# Side-chain swaps in a minibinder against MprA

The target is the transcriptional repressor MprA from Escherichia coli O157:H7.

Target sequence: MDSSFTPIEQMLKFRASRHEDFPYQEILLTRLCMHMQSKLLENRNKMLKAQGINETLFMALITLESQENHSIQPSELSCALGSSRTNATRIADELEKRGWIERRESDNDRRCLHLQLTEKGHEFLREVLPPQHNCLHQLWSALSTTEKDQLEQITRKLLSRLDQMEQDGVVLEAMS

Starting minibinder: SDEEDDKLFDKLMDKHQELEQKIVELLLEEMSGLNPEKVKELKKEVKKMRDEVAEMAQKIINK

Here is the predicted structure of the unmutated complex.
């Protein structure tokens, strides 16, 4: 499969050969980061699709399993997913339709509804998590422990620099 | 000319960045599972943009 990135790299090398002050490496690194983001998202999306789930449903199940008694209020689910109340309701409806959650009245307050992870939901998570973890391992095993440590440090350094540039208004000043 | 080539290069680089951003938008929307009609629209846009980038790159190579 041809890489959509190869023509861009070729054009950057061509431009650099003609222009002495061309910021070749900075532009290349920026484009590589953007391309890697899309490739990582694509890989994860393919895995979730093959497992019959999407990120939203998966994160909802993980959130429920992480809770004491594997139970959460609908408003807490909405907050955890960063979703509107309407979208959280649609997510809960789909989870219930699949048998992964059920809606229950609270033992302490019958006016409070809780979303309870079912045994079928627990079993689904046990089935899908090991392949996801293995996929991450297959990717990151391309790097040594030292390389992973260095990449983490470099990535955190650049994220801090981007945060500082935002605070200083660097992009907005360049635009004016 | 060198000036014409630089303009074609800049145009290609801009279009490719737009494509990358649209691909991320498609993938995030697809992963959310919330907007299947938007996913269909985004797939159509991405396909068109991939074809445009490929055509522009071929024109530069053929010069």
């Amino acid at each position: 499969m041809d890489s959509s990135f190869t023509p861009i790299e070729q054009m950057l090398k061509f431009r650099a050969s003609r222009h002495e002050d061309f910021p070749y490496q900075e532009i290349l690194l920026t484009r590589l980061c953007m391309h890697m983001q899309s490739k990582l998202l694509e890989n994860r999306n393919k895995m979730l699709k093959a497992q019959g789930i999407n990120e939203t449903l998966f994160m909802a199940l993980i959130t429920l399993e992480s809770q004491e008694n594997h139970s959460i209020q609908p408003s807490e689910l909405s907050c955890a997913l960063g979703s509107s109340r309407t979208n959280a309701t649609r997510i809960a409806d789909e989870l219930e339709k699949r048998g992964w959650i059920e809606r229950r009245e609270s033992d302490n307050d019958r006016r409070c509804l809780h979303l309870q992870l079912t045994e079928k939901g627990h079993e689904f998570l046990r089935e899908v998590l090991p392949p996801q973890h293995n996929c991450l391992h297959q990717l990151w095993s391309a790097l040594s422990t030292t390389e992973k440590d260095q990449l983490e440090q470099i990535t955190r350094k650049l994220l801090s620099r981007l945060d500082q540039m935002e605070q200083d208004g660097v992009v907005l000043e360049a635009m004016s | 000319s060198d000036e014409e080539d630089d303009k074609l290069f800049d145009k290609l680089m801009d279009k490719h960045q737009e494509l990358e951003q649209k691909i991320v938008e498609l993938l995030l929307e697809e992963m959310s599972g919330l907007n299947p009609e938007k996913v269909k629209e985004l797939k159509k846009e991405v396909k068109k943009m991939r074809d445009e980038v490929a055509e522009m790159a071929q024109k530069i190579i053929n010069k």

All structures and effects on binding described here are computed predictions, not experimental measurements.

## R50A

The first mutant replaces Arg50, on the binder's second helix and without lasting contact with MprA, with alanine. The swap is expected to enhance affinity slightly, making this mutant the incumbent, the best design so far and the base for further swaps. Ala50 is no more engaged, and binder Glu20 loses a hydrogen bond to target Ser38, so the contacts do not explain the gain.

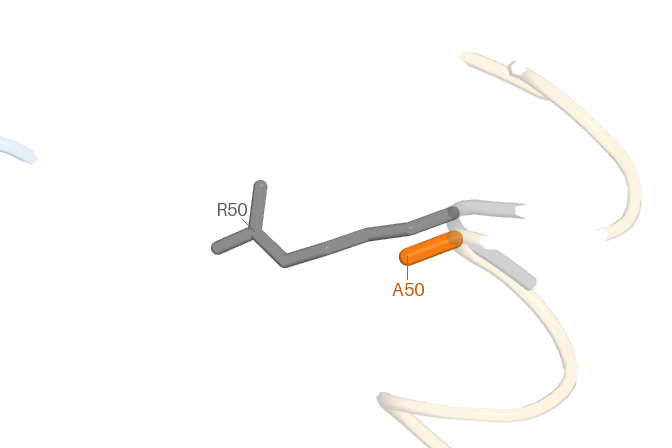
R50A, with the old side chain gray and the new one orange; target residues, otherwise blue, are too distant to be drawn. In every panel, a dashed line is a polar contact in that particular model; the text follows the consensus of the predictions, so the two can differ.

## Q21V+M31R

On the binder's first helix, Gln21 has no regular partner, whereas Met31 rests against target Leu41, Arg44, Asn45 and Glu55 and shares a backbone hydrogen bond with Glu55. Changing them to valine and arginine is expected to reduce affinity, and the incumbent stays. The mutant cannot be placed reliably on MprA. A positive charge may be unwelcome beside target Leu41 and Arg44, although valine, a poor helix former, could also contribute.

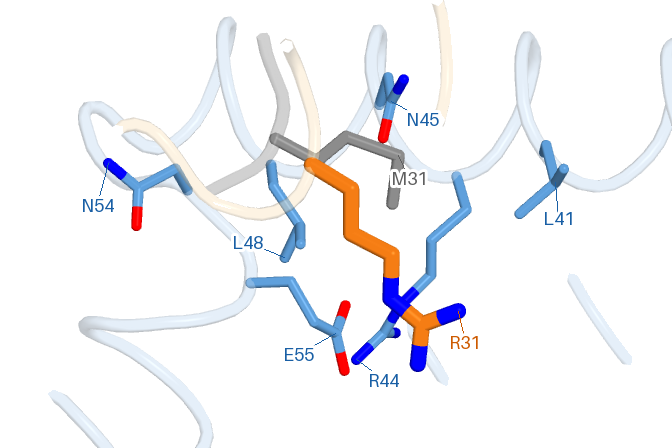
M31R with target Leu41, Arg44, Asn45 and Glu55.

## Q17A+L34F+A57I+I61M

Binder Gln17, on the first helix, hydrogen-bonds to target Arg31, and Leu34, in the loop, touches target Asn87. Ala57 and Ile61 on the second helix lack stable partners. Together, the four swaps are expected to enhance affinity, and all are carried forward.

Phe34 now lies against target Thr56, Asn87 and Ile91, and Ile57 reaches target Pro7. Ala17 only grazes target Arg31 and Met34, as Met61 does target Gln10. Added nonpolar packing at two distant sites is a plausible cause, but no single swap can take the credit.

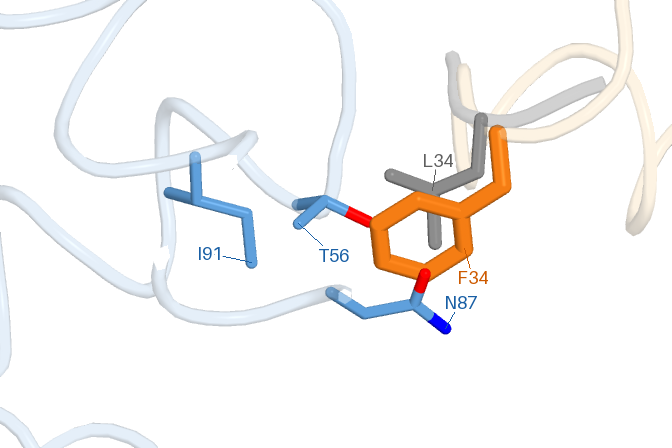
L34F with target Thr56, Asn87 and Ile91.

## K48E

This swap reverses the charge of binder Lys48, a second-helix residue outside the interface. Predicted affinity is essentially unchanged, so the incumbent is retained. Glu48 also finds no partner. Elsewhere, binder Asp5 gains a salt bridge to target Arg18 while binder Met31 loses a backbone hydrogen bond to target Thr56, shifts that may offset each other or matter little.

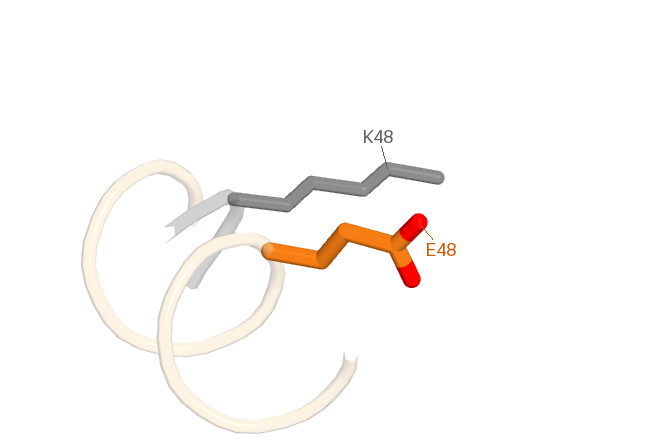
K48E, with no target residue near enough to draw.

## F34T

Threonine replaces the binder's loop residue Phe34, whose ring covers target Thr56, Asn87 and Ile91. A slight reduction in affinity is expected, and phenylalanine stays. Thr34 keeps only the packing against Asn87, though its backbone hydrogen-bonds to target Arg90. The short, polar side chain probably buries less of this patch, particularly the hydrophobic Ile91.

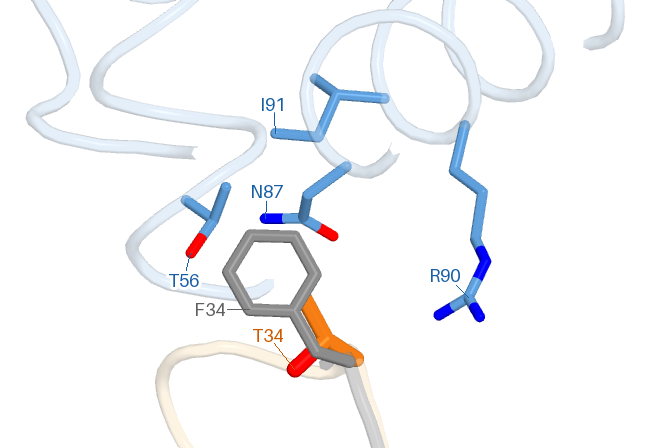
F34T with target Thr56, Asn87, Arg90 and Ile91.

## K40E+D51K

Two opposite charge reversals alter Lys40 and Asp51 on the binder's second helix, neither in sustained contact with MprA. The pair is expected to enhance affinity, and this mutant becomes the incumbent. Neither new residue engages the target, but binder Lys43 no longer sits close to target Lys49, and binder Asp6 settles against target Arg15. The backbone bond from binder Met31 to target Thr56 is lost. Relief of lysine repulsion may help, yet it also occurs in F34T without a net benefit, so the explanation is incomplete.

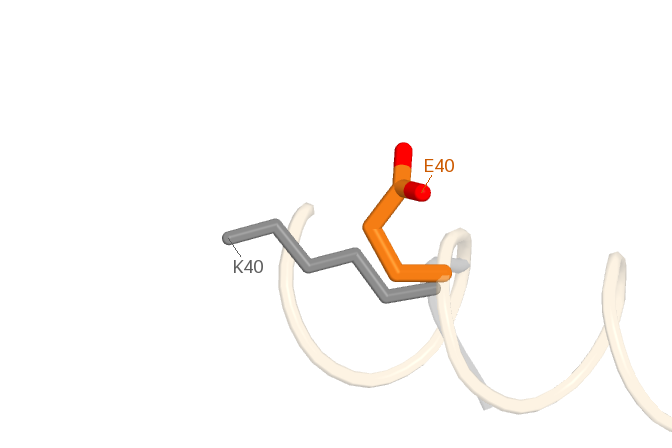
K40E, with no target residue within drawing range.

## D10E+E20T

On the first helix, binder Asp10 forms a salt bridge with target Arg15, and binder Glu20 hydrogen-bonds to target His35 and Ser38. Lengthening the former and shortening the latter is expected to leave affinity about the same, and neither swap is kept. Glu10 has no lasting partner, while Thr20 leans on target Met34. New packing, which includes binder Ile57 against target Ile8, may compensate for the lost polar contacts.

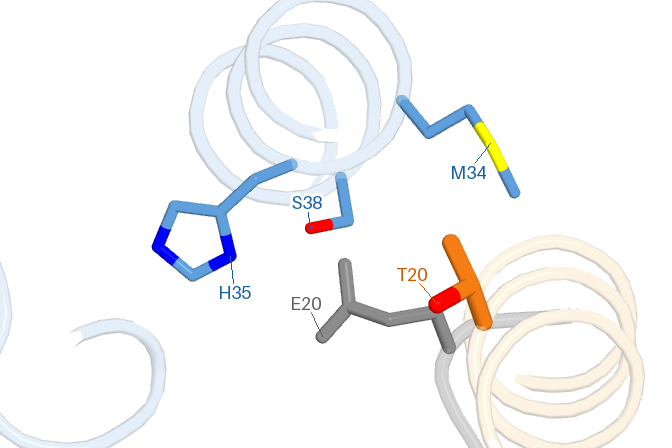
E20T with target Met34, His35 and Ser38.

## F34A+I57A

Binder Phe34 contacts target Thr56, Asn87 and Ile91, and binder Ile57 contacts target Pro7. Cutting both back to alanine is expected to reduce affinity greatly, so the incumbent stands. Ala34 retains only the backbone hydrogen bond to target Arg90, whereas Ala57 still touches Pro7. Binder Asp2 and Asp6 also lose bonds to target Arg18 and His19, respectively. Less buried hydrophobic surface is the likely cause, but since threonine at position 34 costs little, the loop alone may not account for it.

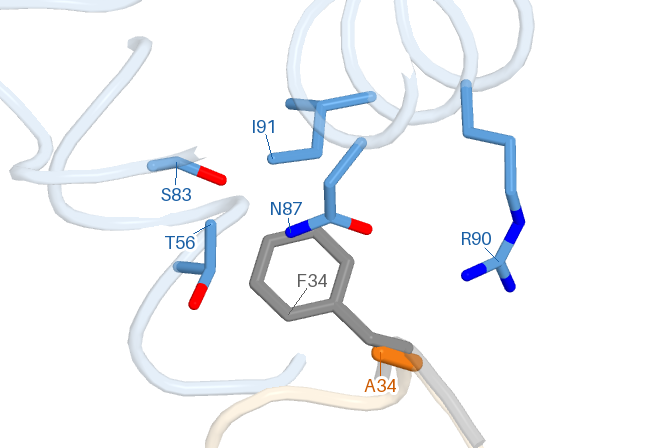
F34A with target Thr56, Ser83, Asn87, Arg90 and Ile91.

## M13L+F34L

Leucine replaces both binder Met13, which sits on the first helix against target Ile8, Leu12 and Arg31, and binder Phe34, at target Thr56, Asn87 and Ile91. No appreciable change in affinity is expected, and the incumbent remains. Leu13 exchanges Ile8 for target Met11 and Ser176, while Leu34 keeps Asn87 and Ile91. Both sites appear to accept another sizeable hydrophobic residue, suggesting that the loop does not require an aromatic ring.

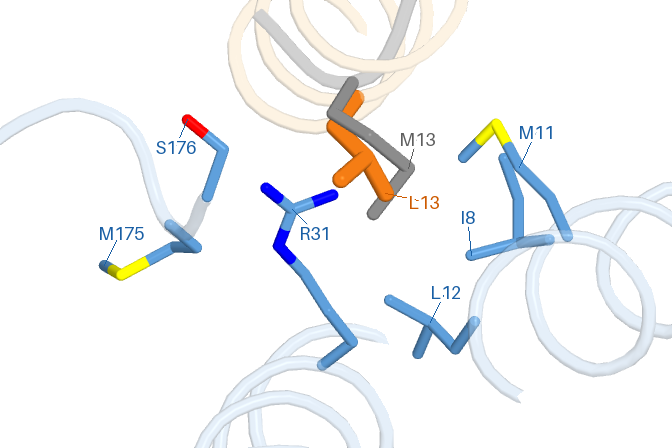
M13L with target Ile8, Met11, Leu12, Arg31 and Ser176.

## D10Y

Binder Asp10, the salt-bridge partner of target Arg15, becomes tyrosine. This swap is expected to reduce affinity and is set aside. Tyr10 hydrogen-bonds to Arg15 and lies against it and target Ser176, while binder Asp6 loses contacts with target Arg15 and His19. D10E+E20T gives up the same salt bridge and Asp6 contacts without a net penalty, so the ring's bulk or a lack of compensating packing may be the difference.

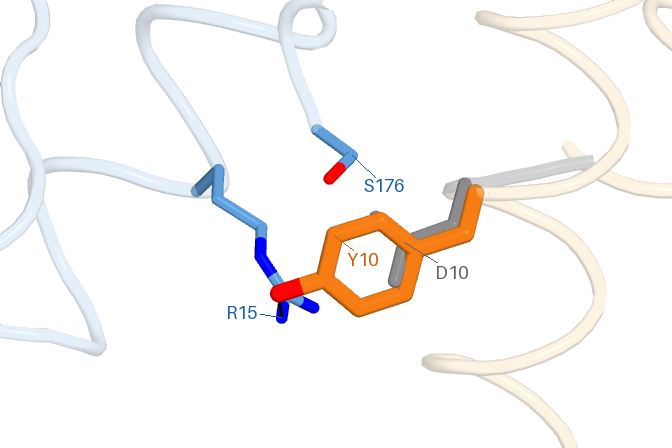
D10Y with target Arg15 and Ser176.

## D2A+M13D

Near the binder's amino terminus, Asp2 pairs with target Arg18, while Met13 nestles among target Ile8, Leu12 and Arg31. Swapping them for alanine and aspartate is expected to reduce affinity sharply, and the mutant is dropped. No dependable bound arrangement emerges. Burying a carboxylate beside the hydrophobic Ile8 and Leu12 is probably costly, though that effect cannot be separated from the removal of Asp2.

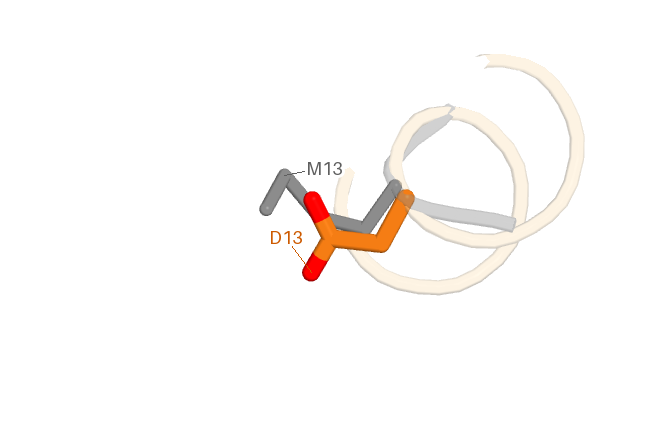
M13D, with the old binder laid onto the new pose and no target residue close enough to draw.

## Q21K

Lysine takes the place of binder Gln21, which makes no persistent contact from the first helix. Affinity is expected to hold roughly level, leaving the incumbent in place. Lys21 merely brushes target Met34, which suggests a peripheral position with room for a flexible, charged side chain.

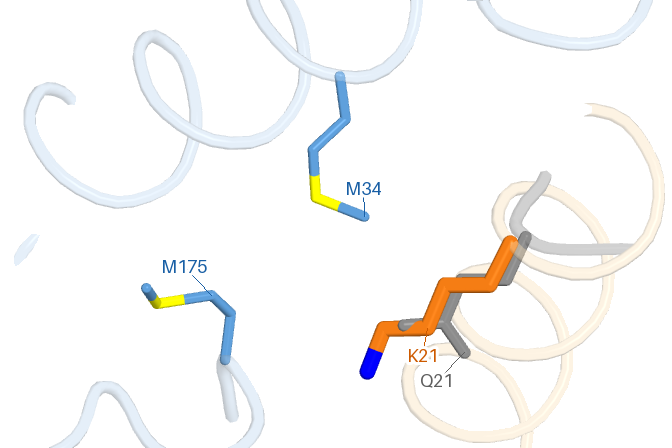
Q21K with target Met34 and Met175.

## K11E+L12A

Of these neighbours on the binder's first helix, Lys11 has no steady partner and Leu12 touches target Met11. Their replacement by glutamate and alanine is expected to enhance affinity, giving a new incumbent. Glu11 stays unengaged and Ala12 scarcely reaches target Met11, but binder Met13 now packs against that methionine. The smaller residue may let the helix seat more closely, or the charge reversal may suit nearby target arginines; the pair does not distinguish these possibilities.

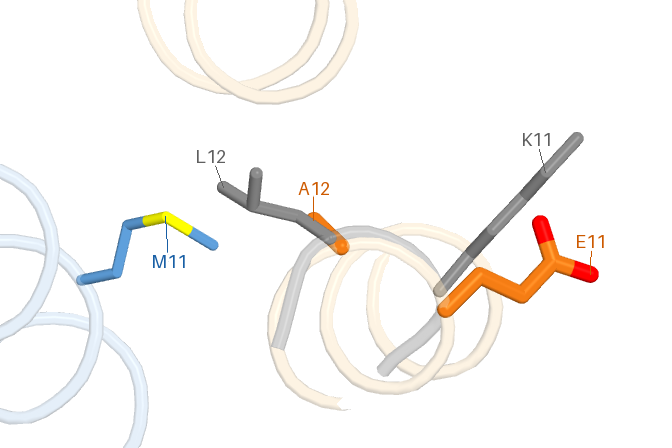
L12A and K11E with target Met11.

## D10Y+M13Y+A17F+V24Q

Four first-helix residues change together. Binder Asp10 pairs with target Arg15, and Met13 contacts target Ile8, Met11, Leu12, Arg31 and Ser176. Binder Ala17 skims target Arg31, Met34 and Met175, and Val24 rests on target Ser38 and Leu41. The combination is expected to reduce affinity substantially and is not adopted.

Tyr10 touches only target Ser176, and Tyr13 gains target Ile27 but loses Ile8, Met11 and Ser176. Phe17 presses on Arg31 and Met34, while Gln24 makes only glancing contacts. Three added rings may crowd this face of the helix, and polar glutamine probably suits target Leu41 less well than valine.

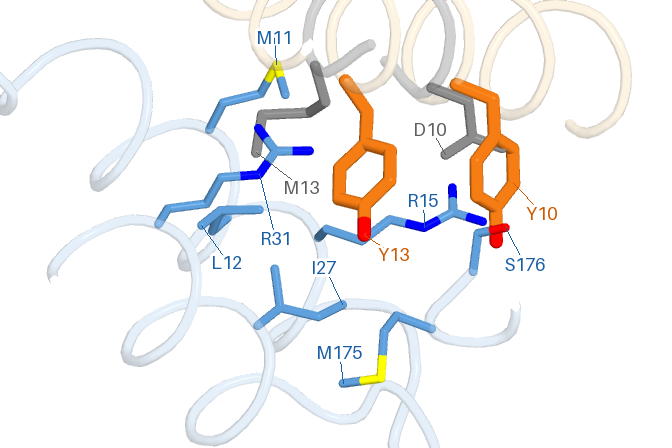
M13Y and D10Y with target Met11, Leu12, Arg15, Ile27, Arg31 and Ser176.

## D5W+A17W

Tryptophan replaces two lightly engaged first-helix residues: binder Asp5, near target Arg18, and binder Ala17, near target Arg31, Met34 and Met175. Reduced affinity is expected, so the incumbent is kept. Trp5 meets target Phe14 and Arg15, and Trp17 spreads over target Thr30, Arg31, Met34 and Met175. However, binder Asp6 loses its salt bridge to Arg15, and binder Met13 leaves target Met11. The large rings seem to gain their contacts at the expense of more useful ones.

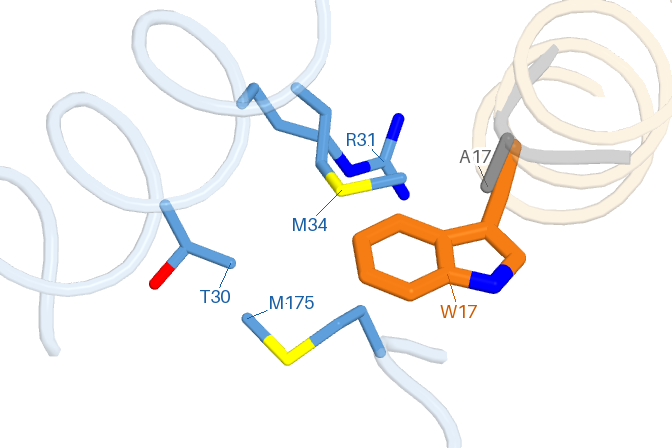
A17W with target Thr30, Arg31, Met34 and Met175.

## D6Y+F9T+M13A+M31Y

These swaps span the first helix. Binder Asp6 bonds with target Arg15, Arg18 and His19, and Phe9 lies among target Met11, Leu12, Arg15 and Phe22. Binder Met13 and Met31 occupy the patches around target Leu12 and Leu41, respectively. The mutant is expected to reduce affinity severely and is discarded. Its position on MprA is too uncertain to assign contacts. Removing salt bridges while shrinking two hydrophobic side chains is a likely cause, and Tyr31 may fit poorly, but the individual costs are unknown.

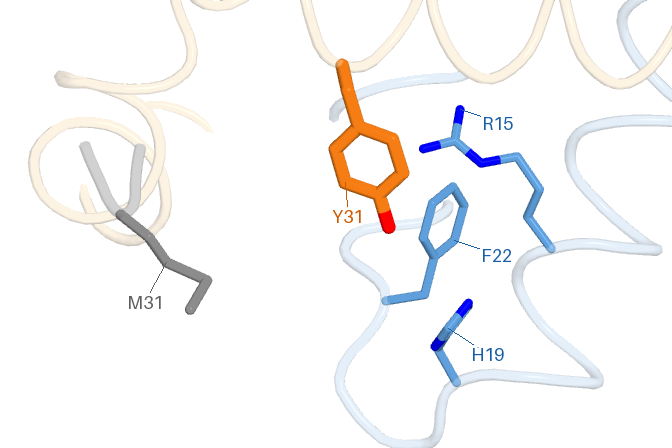
M31Y, with the old binder laid onto the new pose and target Arg15, His19 and Phe22 drawn.

## D14S+I57Y

Binder Asp14 hydrogen-bonds to target Ser176 from the first helix, while Ile57 touches target Pro7 and Met11 from the second. Serine and tyrosine at these positions are expected to reduce affinity, and neither is retained. Ser14 loses the hydrogen bond, and Tyr57 keeps the same partners without adding any. The salt bridge from binder Asp2 to target Arg18 also disappears. Either the missing polar contacts or a shift to accommodate the ring could be responsible.

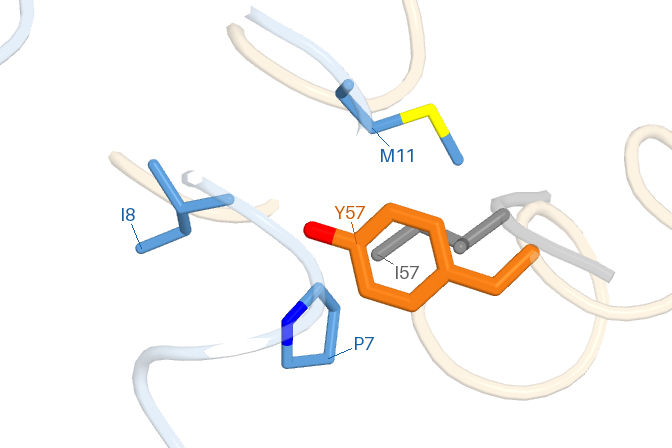
I57Y with target Pro7, Ile8 and Met11.

## L27I+I57F

Binder Leu27, on the first helix against target Leu41 and Glu42, becomes isoleucine, and Ile57, against target Pro7 and Met11, becomes phenylalanine. A large reduction in affinity is expected, and the incumbent holds. Modelling yields no trustworthy complex. Since both swaps preserve hydrophobicity, shape is the likelier problem: isoleucine branches closer to the backbone than leucine, and phenylalanine needs more room than isoleucine.

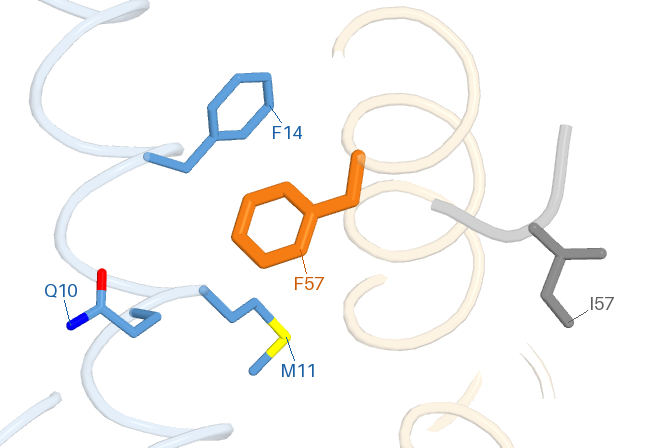
I57F, with the old binder laid onto the new pose and target Gln10, Met11 and Phe14 drawn.

## The resulting design and what MprA favors

The best design overall is the incumbent formed by K11E+L12A, which carries K11E+L12A+Q17A+L34F+K40E+R50A+D51K+A57I+I61M. Together these swaps are expected to enhance affinity greatly over the starting binder, with moderate confidence in the modelled interface.

Final sequence: SDEEDDKLFDEAMDKHAELEQKIVELLLEEMSGFNPEKVEELKKEVKKMAKEVAEMIQKIMNK

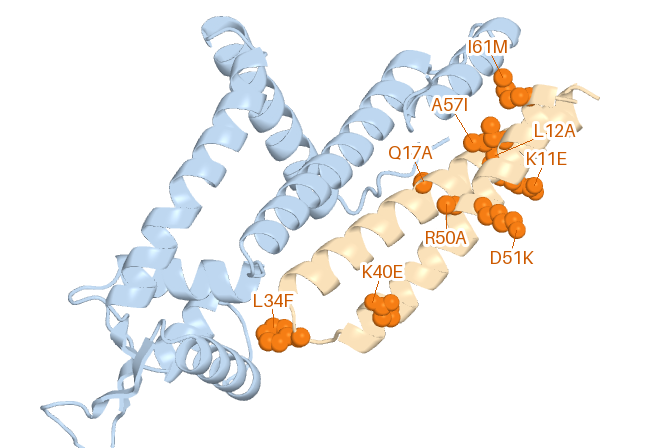
The final complex, with the target pale blue, the binder pale orange and side chains that differ from the start as orange spheres.

The predictions favor a first helix with a well-fitted hydrophobic face. Binder Phe9 and Met13 cover the region around target Met11 and Leu12, while Val24, Leu27, Leu28 and Met31 surround target Leu41. Acidic residues complement this face: binder Asp2, Asp6 and Asp10 meet the patch formed by target Arg15 and Arg18, Glu20 bonds to target His35 and Ser38, and Glu30 to target Asn45 and Lys49. Some of these polar contacts appear exchangeable for packing.

Beyond that helix, the favored binder has phenylalanine or leucine at position 34, against target Ile91, and isoleucine at 57, against target Pro7. Alanine at binder positions 12 and 17 accompanies predicted gains, as do some charge changes outside the interface.

The predictions disfavor tyrosine at binder position 10 and, mildly, threonine at 34. On the less direct evidence of combined swaps, they also argue against charge at 13 or 31, aromatic rings at 17 or 57, and trimming 34 and 57 together.